An antibody Fv against ferrous iron transport protein A

The antibody covered a patch of helices and loops on ferrous iron transport protein A from Zhihengliuella. One side of the patch was rich in charged side chains, while the other offered a helical face of alanines and a serine, with an aspartate close by.

Target sequence, possibly one domain of the protein: MGEEQTNEGTPPGDVEWIVTVEEKYRAQIGDVTAALESAGLRVDRVLKTLGIVCGSAGGDCRVAFASIEGVASVDAERSIRIAPPDSDVQ

Starting Fv: VH: QVQLKQSDAELVKPGASVKISCKASGYTGTYVLLHWVKQKPEQGLDWIGYIIIDNGDTKYNEKFKDKVTLTADKSSSTASMHLNSLTSEDSAVYFCKRYQNKEEYWGQGTTLTVSS VL: DILMTQSHKFMSTSVGDRVSITCKASQDVGTFFAWYQQKPGRSPKVLIYSATKRETGVPDRFTGSGSGTDFTLTISNVQSEDLTDYFCQQSYGDNRTFGVGTKLELK

In silico complex, binder last:
Amino acid sequence: MGEEQTNEGTPPGDVEWIVTVEEKYRAQIGDVTAALESAGLRVDRVLKTLGIVCGSAGGDCRVAFASIEGVASVDAERSIRIAPPDSDVQ
Amino acid sequence: QVQLKQSDAELVKPGASVKISCKASGYTGTYVLLHWVKQKPEQGLDWIGYIIIDNGDTKYNEKFKDKVTLTADKSSSTASMHLNSLTSEDSAVYFCKRYQNKEEYWGQGTTLTVSS
Amino acid sequence: DILMTQSHKFMSTSVGDRVSITCKASQDVGTFFAWYQQKPGRSPKVLIYSATKRETGVPDRFTGSGSGTDFTLTISNVQSEDLTDYFCQQSYGDNRTFGVGTKLELK
Repeated sequence: MGEEQTNEGTPPGDVEWIVTVEEKYRAQIGDVTAALESAGLRVDRVLKTLGIVCGSAGGDCRVAFASIEGVASVDAERSIRIAPPDSDVQ
Repeated sequence: QVQLKQSDAELVKPGASVKISCKASGYTGTYVLLHWVKQKPEQGLDWIGYIIIDNGDTKYNEKFKDKVTLTADKSSSTASMHLNSLTSEDSAVYFCKRYQNKEEYWGQGTTLTVSS
Repeated sequence: DILMTQSHKFMSTSVGDRVSITCKASQDVGTFFAWYQQKPGRSPKVLIYSATKRETGVPDRFTGSGSGTDFTLTISNVQSEDLTDYFCQQSYGDNRTFGVGTKLELK
């Protein structure tokens, strides 16, 4: 699994990531957010009081984000879509 | 153990440029921010900006963007602050700082004196 | 930028007293707020983070209170080593900003 998994020539298969910041690092959430952005997270919103950074990135970015100081957890928001009513399951 | 060692005090003339360095020993982790802070007597502390040593990404306080350039050398774990077109208003103590292992670490400070 | 105002540049006290140092933010910073102590010739040291939480190794006589725009550092039973400079700092905005400091000195 390489950091160099590139999206060249194709739209990325984005995962919506929910990054939880450790309680003591909550005062430093701006720094944690900057580190996540530098590591490739396209930040959508920062819930400062809750210590949560939400954004999108490739599916193989979890390990990189989890390695950043102050990150408590990195969770994929499930891309759950209700199946169309015409599902082939029979 | 994290330590931040800054370069020695500088006495320079107006109009010159100077480089102040900050070497991190015990550096661990990725995408760690190194912040710079200016302290003038009686005027308190001003945040200058940060650099991420890993890849050189920077952010500047708008107030300093035309005065300061931040650079980094990952192989030596050294960040440098370049100040140009020095005036007496640049005379101050400059600190680098970082947050790691749930603690804030500061360099010892580098005194810059700009004097004709 | 968020302006941090410490209304008293100097405050006089005696060893053993209780003193309170105040800081006002020009807009709501929630609890993204810290108190720093700085002794002459030394780098600043964080005492209180997240407005009310003592940093590791900080004596119990230091107490932070407040949220939003009004913040207080209270030192109970002042010791001689406490007679130095105190700065407030906000970390809510994109630019961190500091108060100009309050020097606590012997009455």

All structures and binding effects described here, however plausible, were computed rather than measured. The prefixes H: and L: mark the antibody's heavy and light chains, each numbered sequentially, and residues without a prefix belong to the target. Each mutant was built on and compared with the parent, the best design up to that point.

1. Swapping H:leucine 33 to tyrosine in CDR-H1 gave a predicted loss. The leucine had rested against Asp31 and Ala35, whereas the tyrosine lay against Ile68 and Glu69 in a shifted pose. H:His35 traded its hydrogen bond to Asp31 for one to Glu69, and contacts with Ala34 and Ala35 were lost. New polar contacts evidently did not compensate, and the ring was probably too large for the original site.

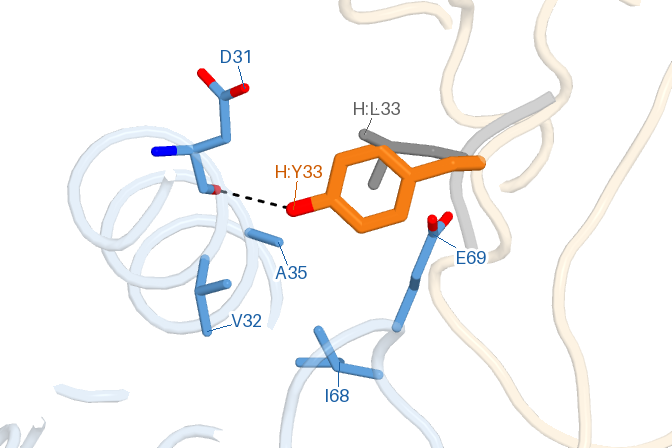
H:leucine 33 to tyrosine near Asp31, Ala35, Ile68 and Glu69, with the old binder laid onto the new pose, the old side chain gray, the new one orange and target residues blue. Here and below, any dashes link polar atoms that lie close in one sampled model; the text goes by what most predictions agree on, which may be fewer bonds.

2. With L:glutamate 55 to alanine in CDR-L2, predicted affinity decreased sharply. The glutamate had formed a salt bridge with Lys24, which a methyl group cannot do. The mutant could not be placed reliably on the target, suggesting that this charge pair helped anchor the complex.

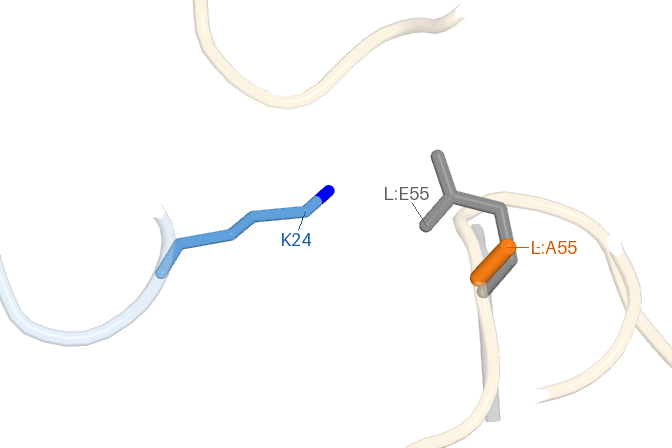
L:glutamate 55 to alanine beside Lys24, with the mutant laid onto the parent's pose.

3. The pair H:tyrosine 31 to glutamate and L:glutamate 55 to arginine ranked far worse. Again no trustworthy pose emerged. In the parent's arrangement, one swap would put a charge where the CDR-H1 ring had covered Ala35, Ser38, Ala39 and Ile68, and the other would set a positive group opposite Lys24. Either could have been harmful.

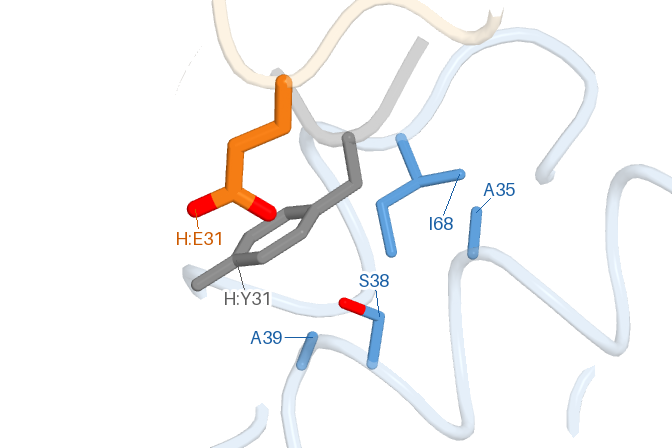
H:tyrosine 31 to glutamate near Ala35, Ser38, Ala39 and Ile68, with the mutant laid onto the parent's pose.

4. Combining H:tyrosine 99 to phenylalanine with L:threonine 31 to aspartate produced a predicted gain. The CDR-H3 ring, now without its hydroxyl, stayed against Tyr25 and Gln28 and also met Lys24. In CDR-L1, where the threonine had made no lasting contact, the aspartate formed a salt bridge with Arg26. H:His35 also settled against Asp31. The new charge pair was a plausible cause, but neither swap was tested alone. Both were carried forward in the new parent.

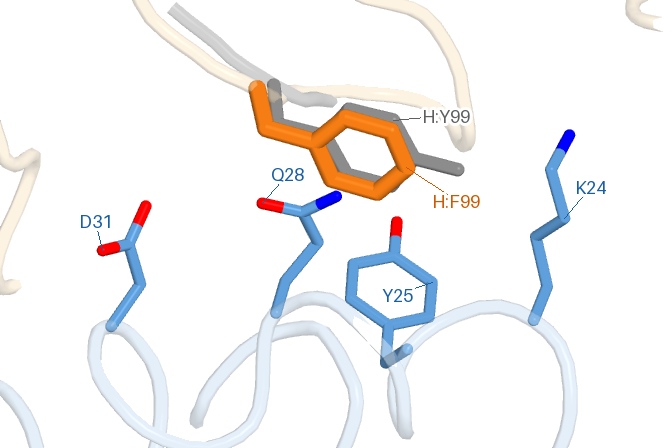
H:tyrosine 99 to phenylalanine among Lys24, Tyr25, Gln28 and Asp31.

5. Changing L:arginine 96 to lysine in CDR-L3 left the prediction about level. The arginine's salt bridge with Asp31 gave way to a hydrogen bond from lysine to Gln28, and H:Phe99 lost touch with Lys24. The retained charge and new bond may have offset those losses. Like every swap that made no clear difference, this one was not kept.

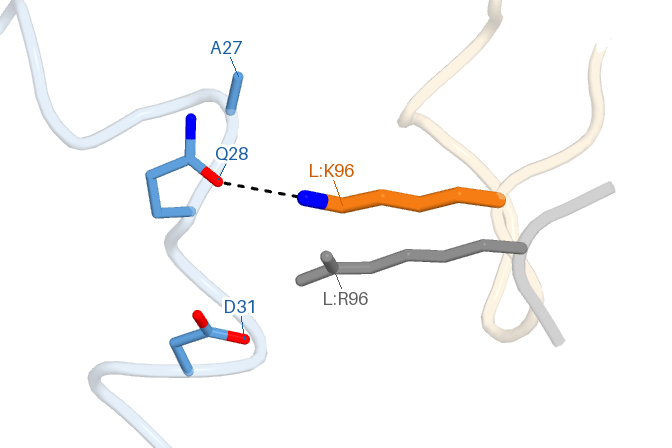
L:arginine 96 to lysine near Ala27, Gln28 and Asp31.

6. The mutant with H:tyrosine 31 to isoleucine came out behind in the prediction. Whereas the tyrosine had spread across Ala35, Ser38, Ala39 and Ile68, the isoleucine reached only Ala35. Hydrophobic character alone seemed insufficient on this helical face, where a broad ring could cover neighbouring turns.

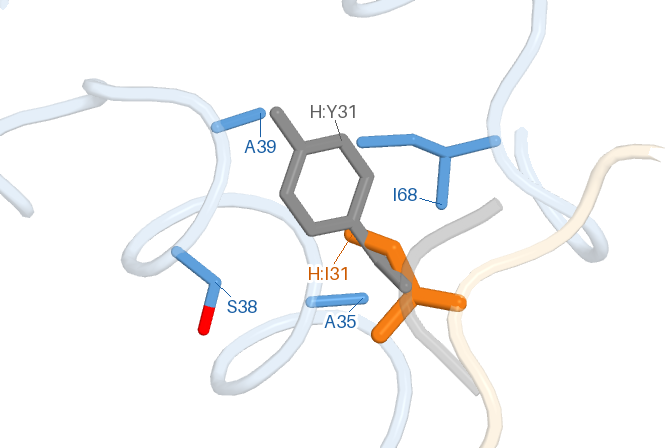
H:tyrosine 31 to isoleucine near Ala35, Ser38, Ala39 and Ile68.

7. Together, L:tyrosine 49 to tryptophan and L:tyrosine 92 to phenylalanine had no appreciable predicted effect. The framework ring at L:49 still lay against Lys24, and L:92 in CDR-L3 kept both its packing and its backbone hydrogen bond with Lys48. The replacement rings apparently served much as the tyrosines had. A new salt bridge from H:Lys102 to Glu22 and closer contact between L:Ser91 and Ala27 brought no net benefit.

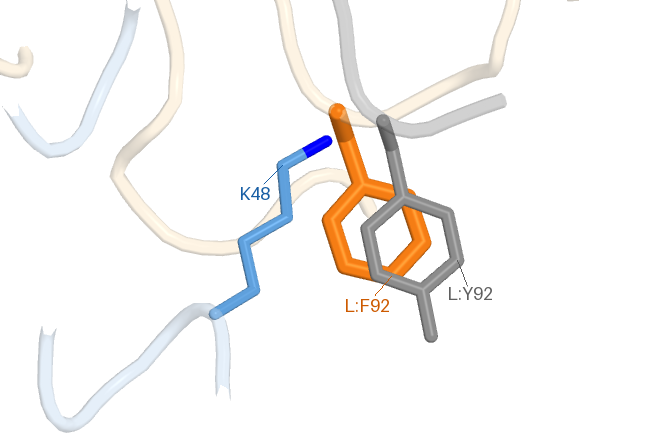
L:tyrosine 92 to phenylalanine beside Lys48.

8. A large predicted loss followed H:aspartate 57 to leucine combined with L:aspartate 31 to tryptophan. In CDR-H2, the leucine only grazed Ser38, to which the aspartate had been hydrogen-bonded. The tryptophan leaned on Arg26 but could not replace the salt bridge. H:Tyr31 also left Ile68, while H:Lys102 gained a backbone hydrogen bond to Glu69. Exchanging polar partners for hydrophobic bulk probably suited this surface poorly, though the cost could not be divided between the swaps.

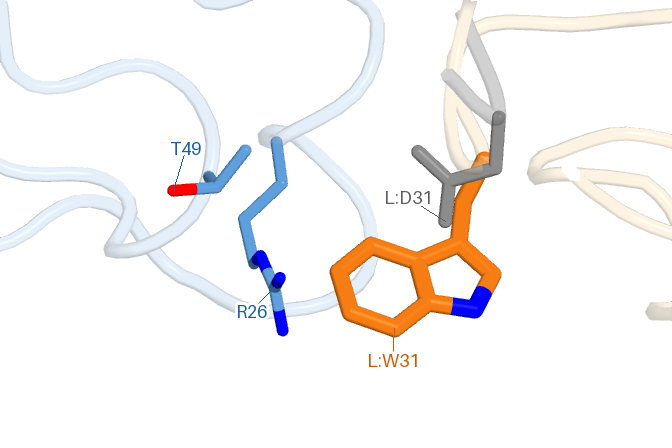
L:aspartate 31 to tryptophan near Arg26 and Thr49.

9. On its own, H:aspartate 57 to serine ranked about the same as the parent. The serine made no persistent target contact, so the hydrogen bond to Ser38 was gone. Elsewhere, L:Arg96 bonded to the backbone of Ala27 and H:Phe99 parted from Lys24. The aspartate's bond thus seemed dispensable, pointing to the light-chain swap, or to leucine itself, as the problem in mutant 8.

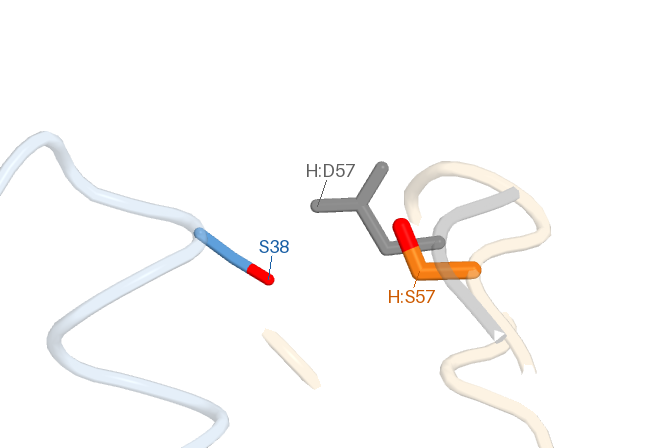
H:aspartate 57 to serine near Ser38.

10. Predicted affinity hardly moved with L:tyrosine 92 to valine. The valine gave up the ring's packing against Lys48 but preserved the backbone hydrogen bond, and the H:Phe99 contact with Lys24 again lapsed. Taken with mutant 7, this suggested that the main chain mattered more here than the side chain.

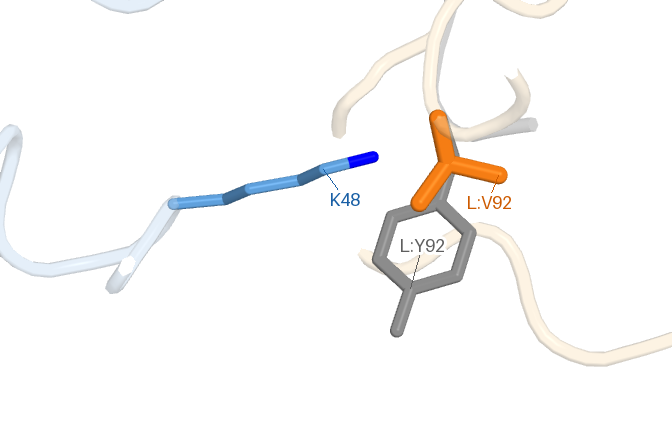
L:tyrosine 92 to valine beside Lys48.

11. For H:histidine 35 to serine with L:aspartate 31 back to threonine, the predicted effect was strongly negative. The CDR-H1 histidine had both touched and hydrogen-bonded to the target's Asp31, and the shorter serine did neither. The threonine gave up the salt bridge with Arg26. H:Lys102 paired with Glu22, and H:Phe99 left Lys24. Leaving Asp31 and Arg26 each short of a partner probably explained the decline, in unknown shares.

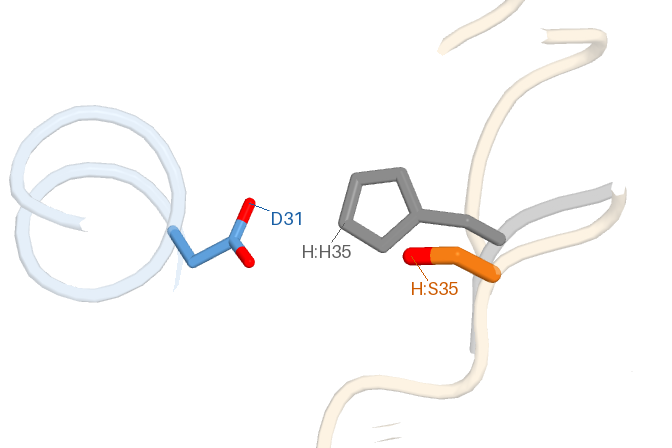
H:histidine 35 to serine near the target's Asp31.

12. Swapping H:asparagine 55 to leucine in CDR-H2 decreased predicted affinity. The amide had hydrogen-bonded to Ser38, while the similarly sized leucine merely rested against it. The serine hydroxyl appeared to prefer a polar partner, and this bond seemed to count for more than the one from H:Asp57.

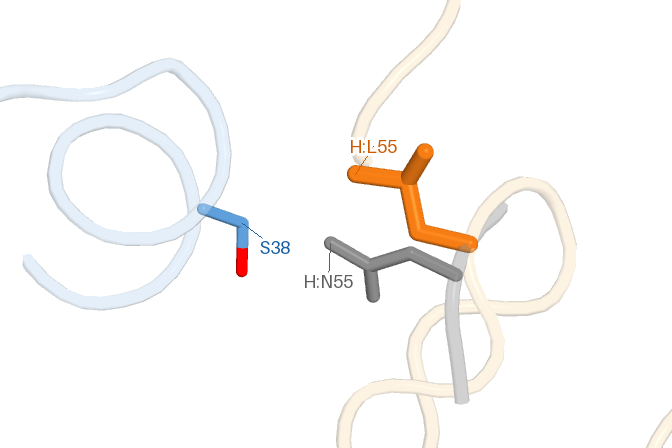
H:asparagine 55 to leucine beside Ser38.

13. The mutant carrying H:tyrosine 31 to asparagine and L:phenylalanine 32 to tryptophan fell far behind in the prediction. The asparagine, like the earlier isoleucine, touched only Ala35. In CDR-L1, the tryptophan added Arg26 and Ile29 to the phenylalanine's contacts with Ala27 and Lys48, while H:Phe99 lost Lys24. Reduced coverage of the helix was a likely contributor, given mutant 6, but the tryptophan's own effect remained unknown.

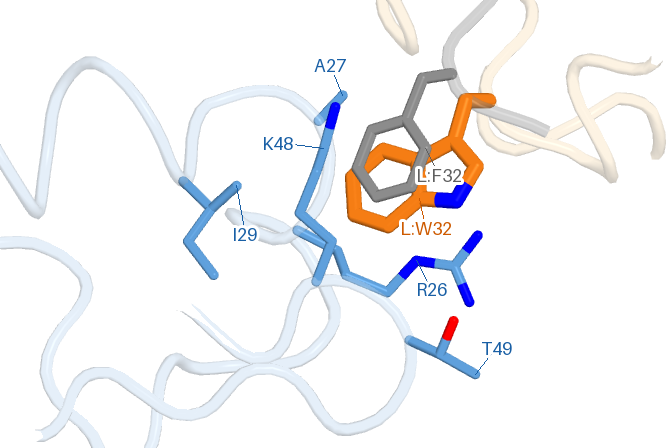
L:phenylalanine 32 to tryptophan among Arg26, Ala27, Ile29, Lys48 and Thr49.

14. Neither a predicted gain nor a loss came from L:serine 91 to phenylalanine in CDR-L3. The serine had only brushed Ala27, and the ring found room against Gln28. Covering this polar loop residue with a hydrophobic group apparently offered little.

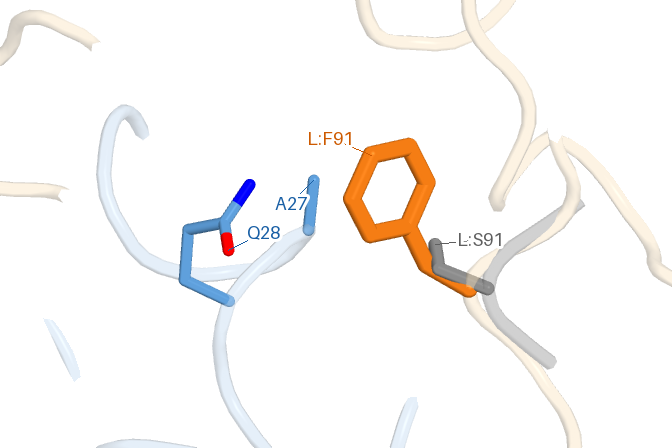
L:serine 91 to phenylalanine near Ala27 and Gln28.

15. Pairing H:asparagine 55 to tyrosine with H:aspartate 57 to alanine ranked worse. Both original residues had hydrogen-bonded to Ser38, and their replacements made only glancing contact with it. H:Phe99 also drew away from Lys24. Mutants 9 and 12 made the missing asparagine the likelier cause, although these particular swaps were not separated.

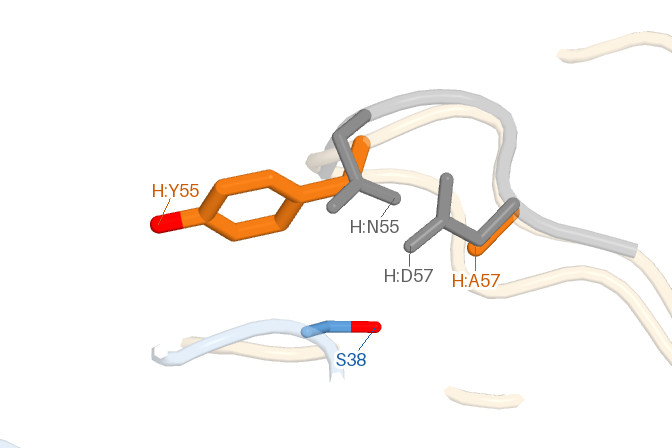
H:asparagine 55 to tyrosine and H:aspartate 57 to alanine near Ser38.

16. With L:phenylalanine 32 to histidine, the predicted effect was negligible. The imidazole kept the contacts with Ala27 and Lys48 and added hydrogen bonds to the backbone of Arg26 and Lys48. Those bonds may only have repaid the cost of taking a more polar ring out of water.

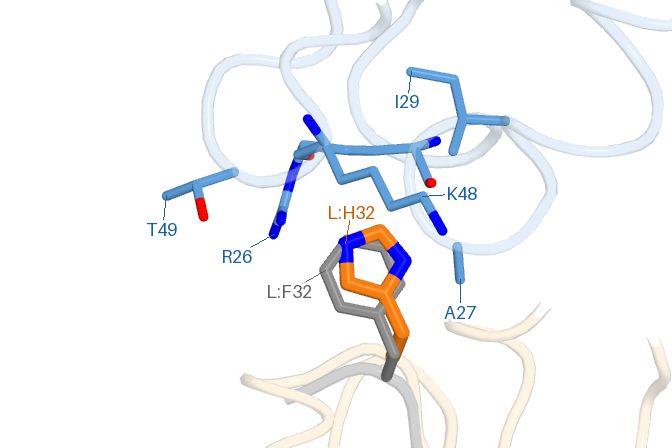
L:phenylalanine 32 to histidine among Arg26, Ala27, Ile29, Lys48 and Thr49.

17. The CDR-H3 swap H:lysine 102 to arginine finished level with the parent in the prediction. Arginine preserved the packing and backbone hydrogen bonds with Lys24 and Tyr25 and added a salt bridge to Glu22, while H:Phe99 lost Lys24. As in mutant 7, pairing with this loop glutamate brought no overall advantage, perhaps because water competed well for it.

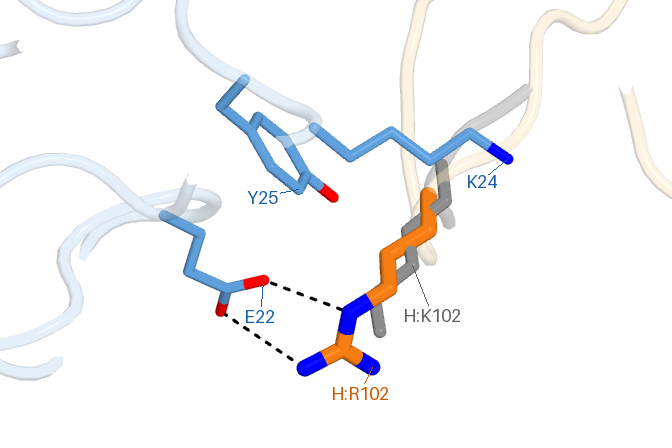
H:lysine 102 to arginine near Glu22, Lys24 and Tyr25.

18. Changing H:leucine 33 to proline increased predicted affinity. The leucine had touched Asp31, Ala34 and Ala35, whereas the proline met only Asp31, and H:Tyr31 lost its contact with Ile68. The contacts therefore did not explain the gain. Proline may have stiffened CDR-H1 or eased crowding, the latter being consistent with the poor showing of tyrosine here. The swap was kept.

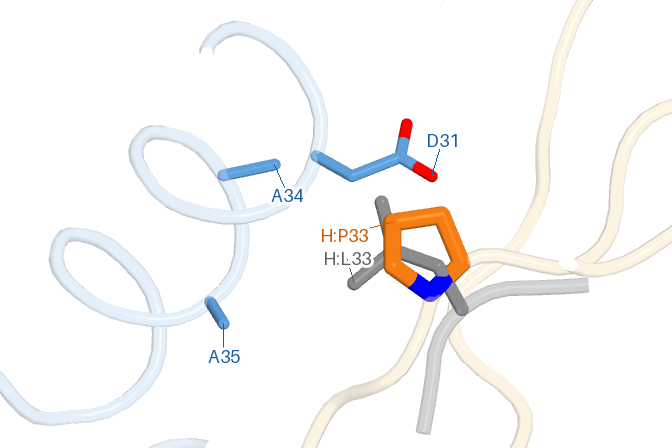
H:leucine 33 to proline near Asp31, Ala34 and Ala35.

Mutant 18 was the best design overall, combining H:leucine 33 to proline, H:tyrosine 99 to phenylalanine and L:threonine 31 to aspartate. It ranked far better than the starting Fv, and its interface was predicted with confidence.

Final Fv: VH: QVQLKQSDAELVKPGASVKISCKASGYTGTYVPLHWVKQKPEQGLDWIGYIIIDNGDTKYNEKFKDKVTLTADKSSSTASMHLNSLTSEDSAVYFCKRFQNKEEYWGQGTTLTVSS VL: DILMTQSHKFMSTSVGDRVSITCKASQDVGDFFAWYQQKPGRSPKVLIYSATKRETGVPDRFTGSGSGTDFTLTISNVQSEDLTDYFCQQSYGDNRTFGVGTKLELK

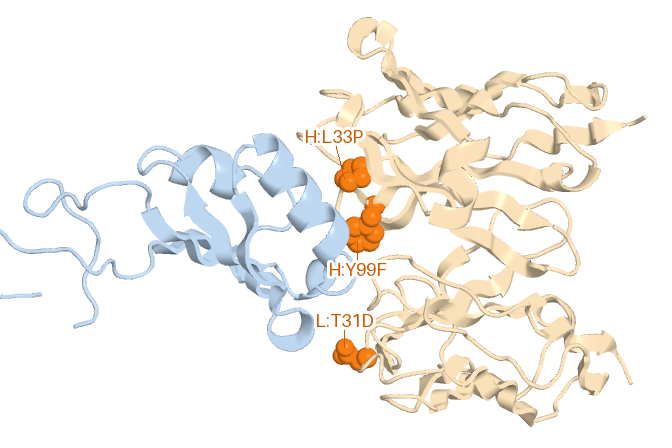
The whole final complex, with the target pale blue, the binder pale orange and the side chains that differ from the start as orange spheres.

The predictions favored a binder that met the target's basic side with acids. Glutamate at L:55 opposite Lys24 had the clearest support. Aspartate at L:31 opposite Arg26 was also favored, though it was only ever changed alongside another residue, as were H:Phe99 and the Asp31 partner H:His35. Along the helical face, the preferred pattern was a broad tyrosine at H:31 over Ala35, Ser38 and Ala39, a compact proline at H:33, and a hydrogen-bonding asparagine at H:55 for Ser38.

A long basic residue at H:102 lay along Lys24 and Tyr25, with either lysine or arginine serving, and L:96 likewise accepted both. The predictions also tolerated serine at H:57, histidine at L:32, phenylalanine at L:91 and valine at L:92, but extra contacts alone did not ensure a better rank. They argued against removing the acids facing Lys24 and Arg26, placing a large ring at H:33, shrinking H:31, or putting a hydrophobic side chain at H:55.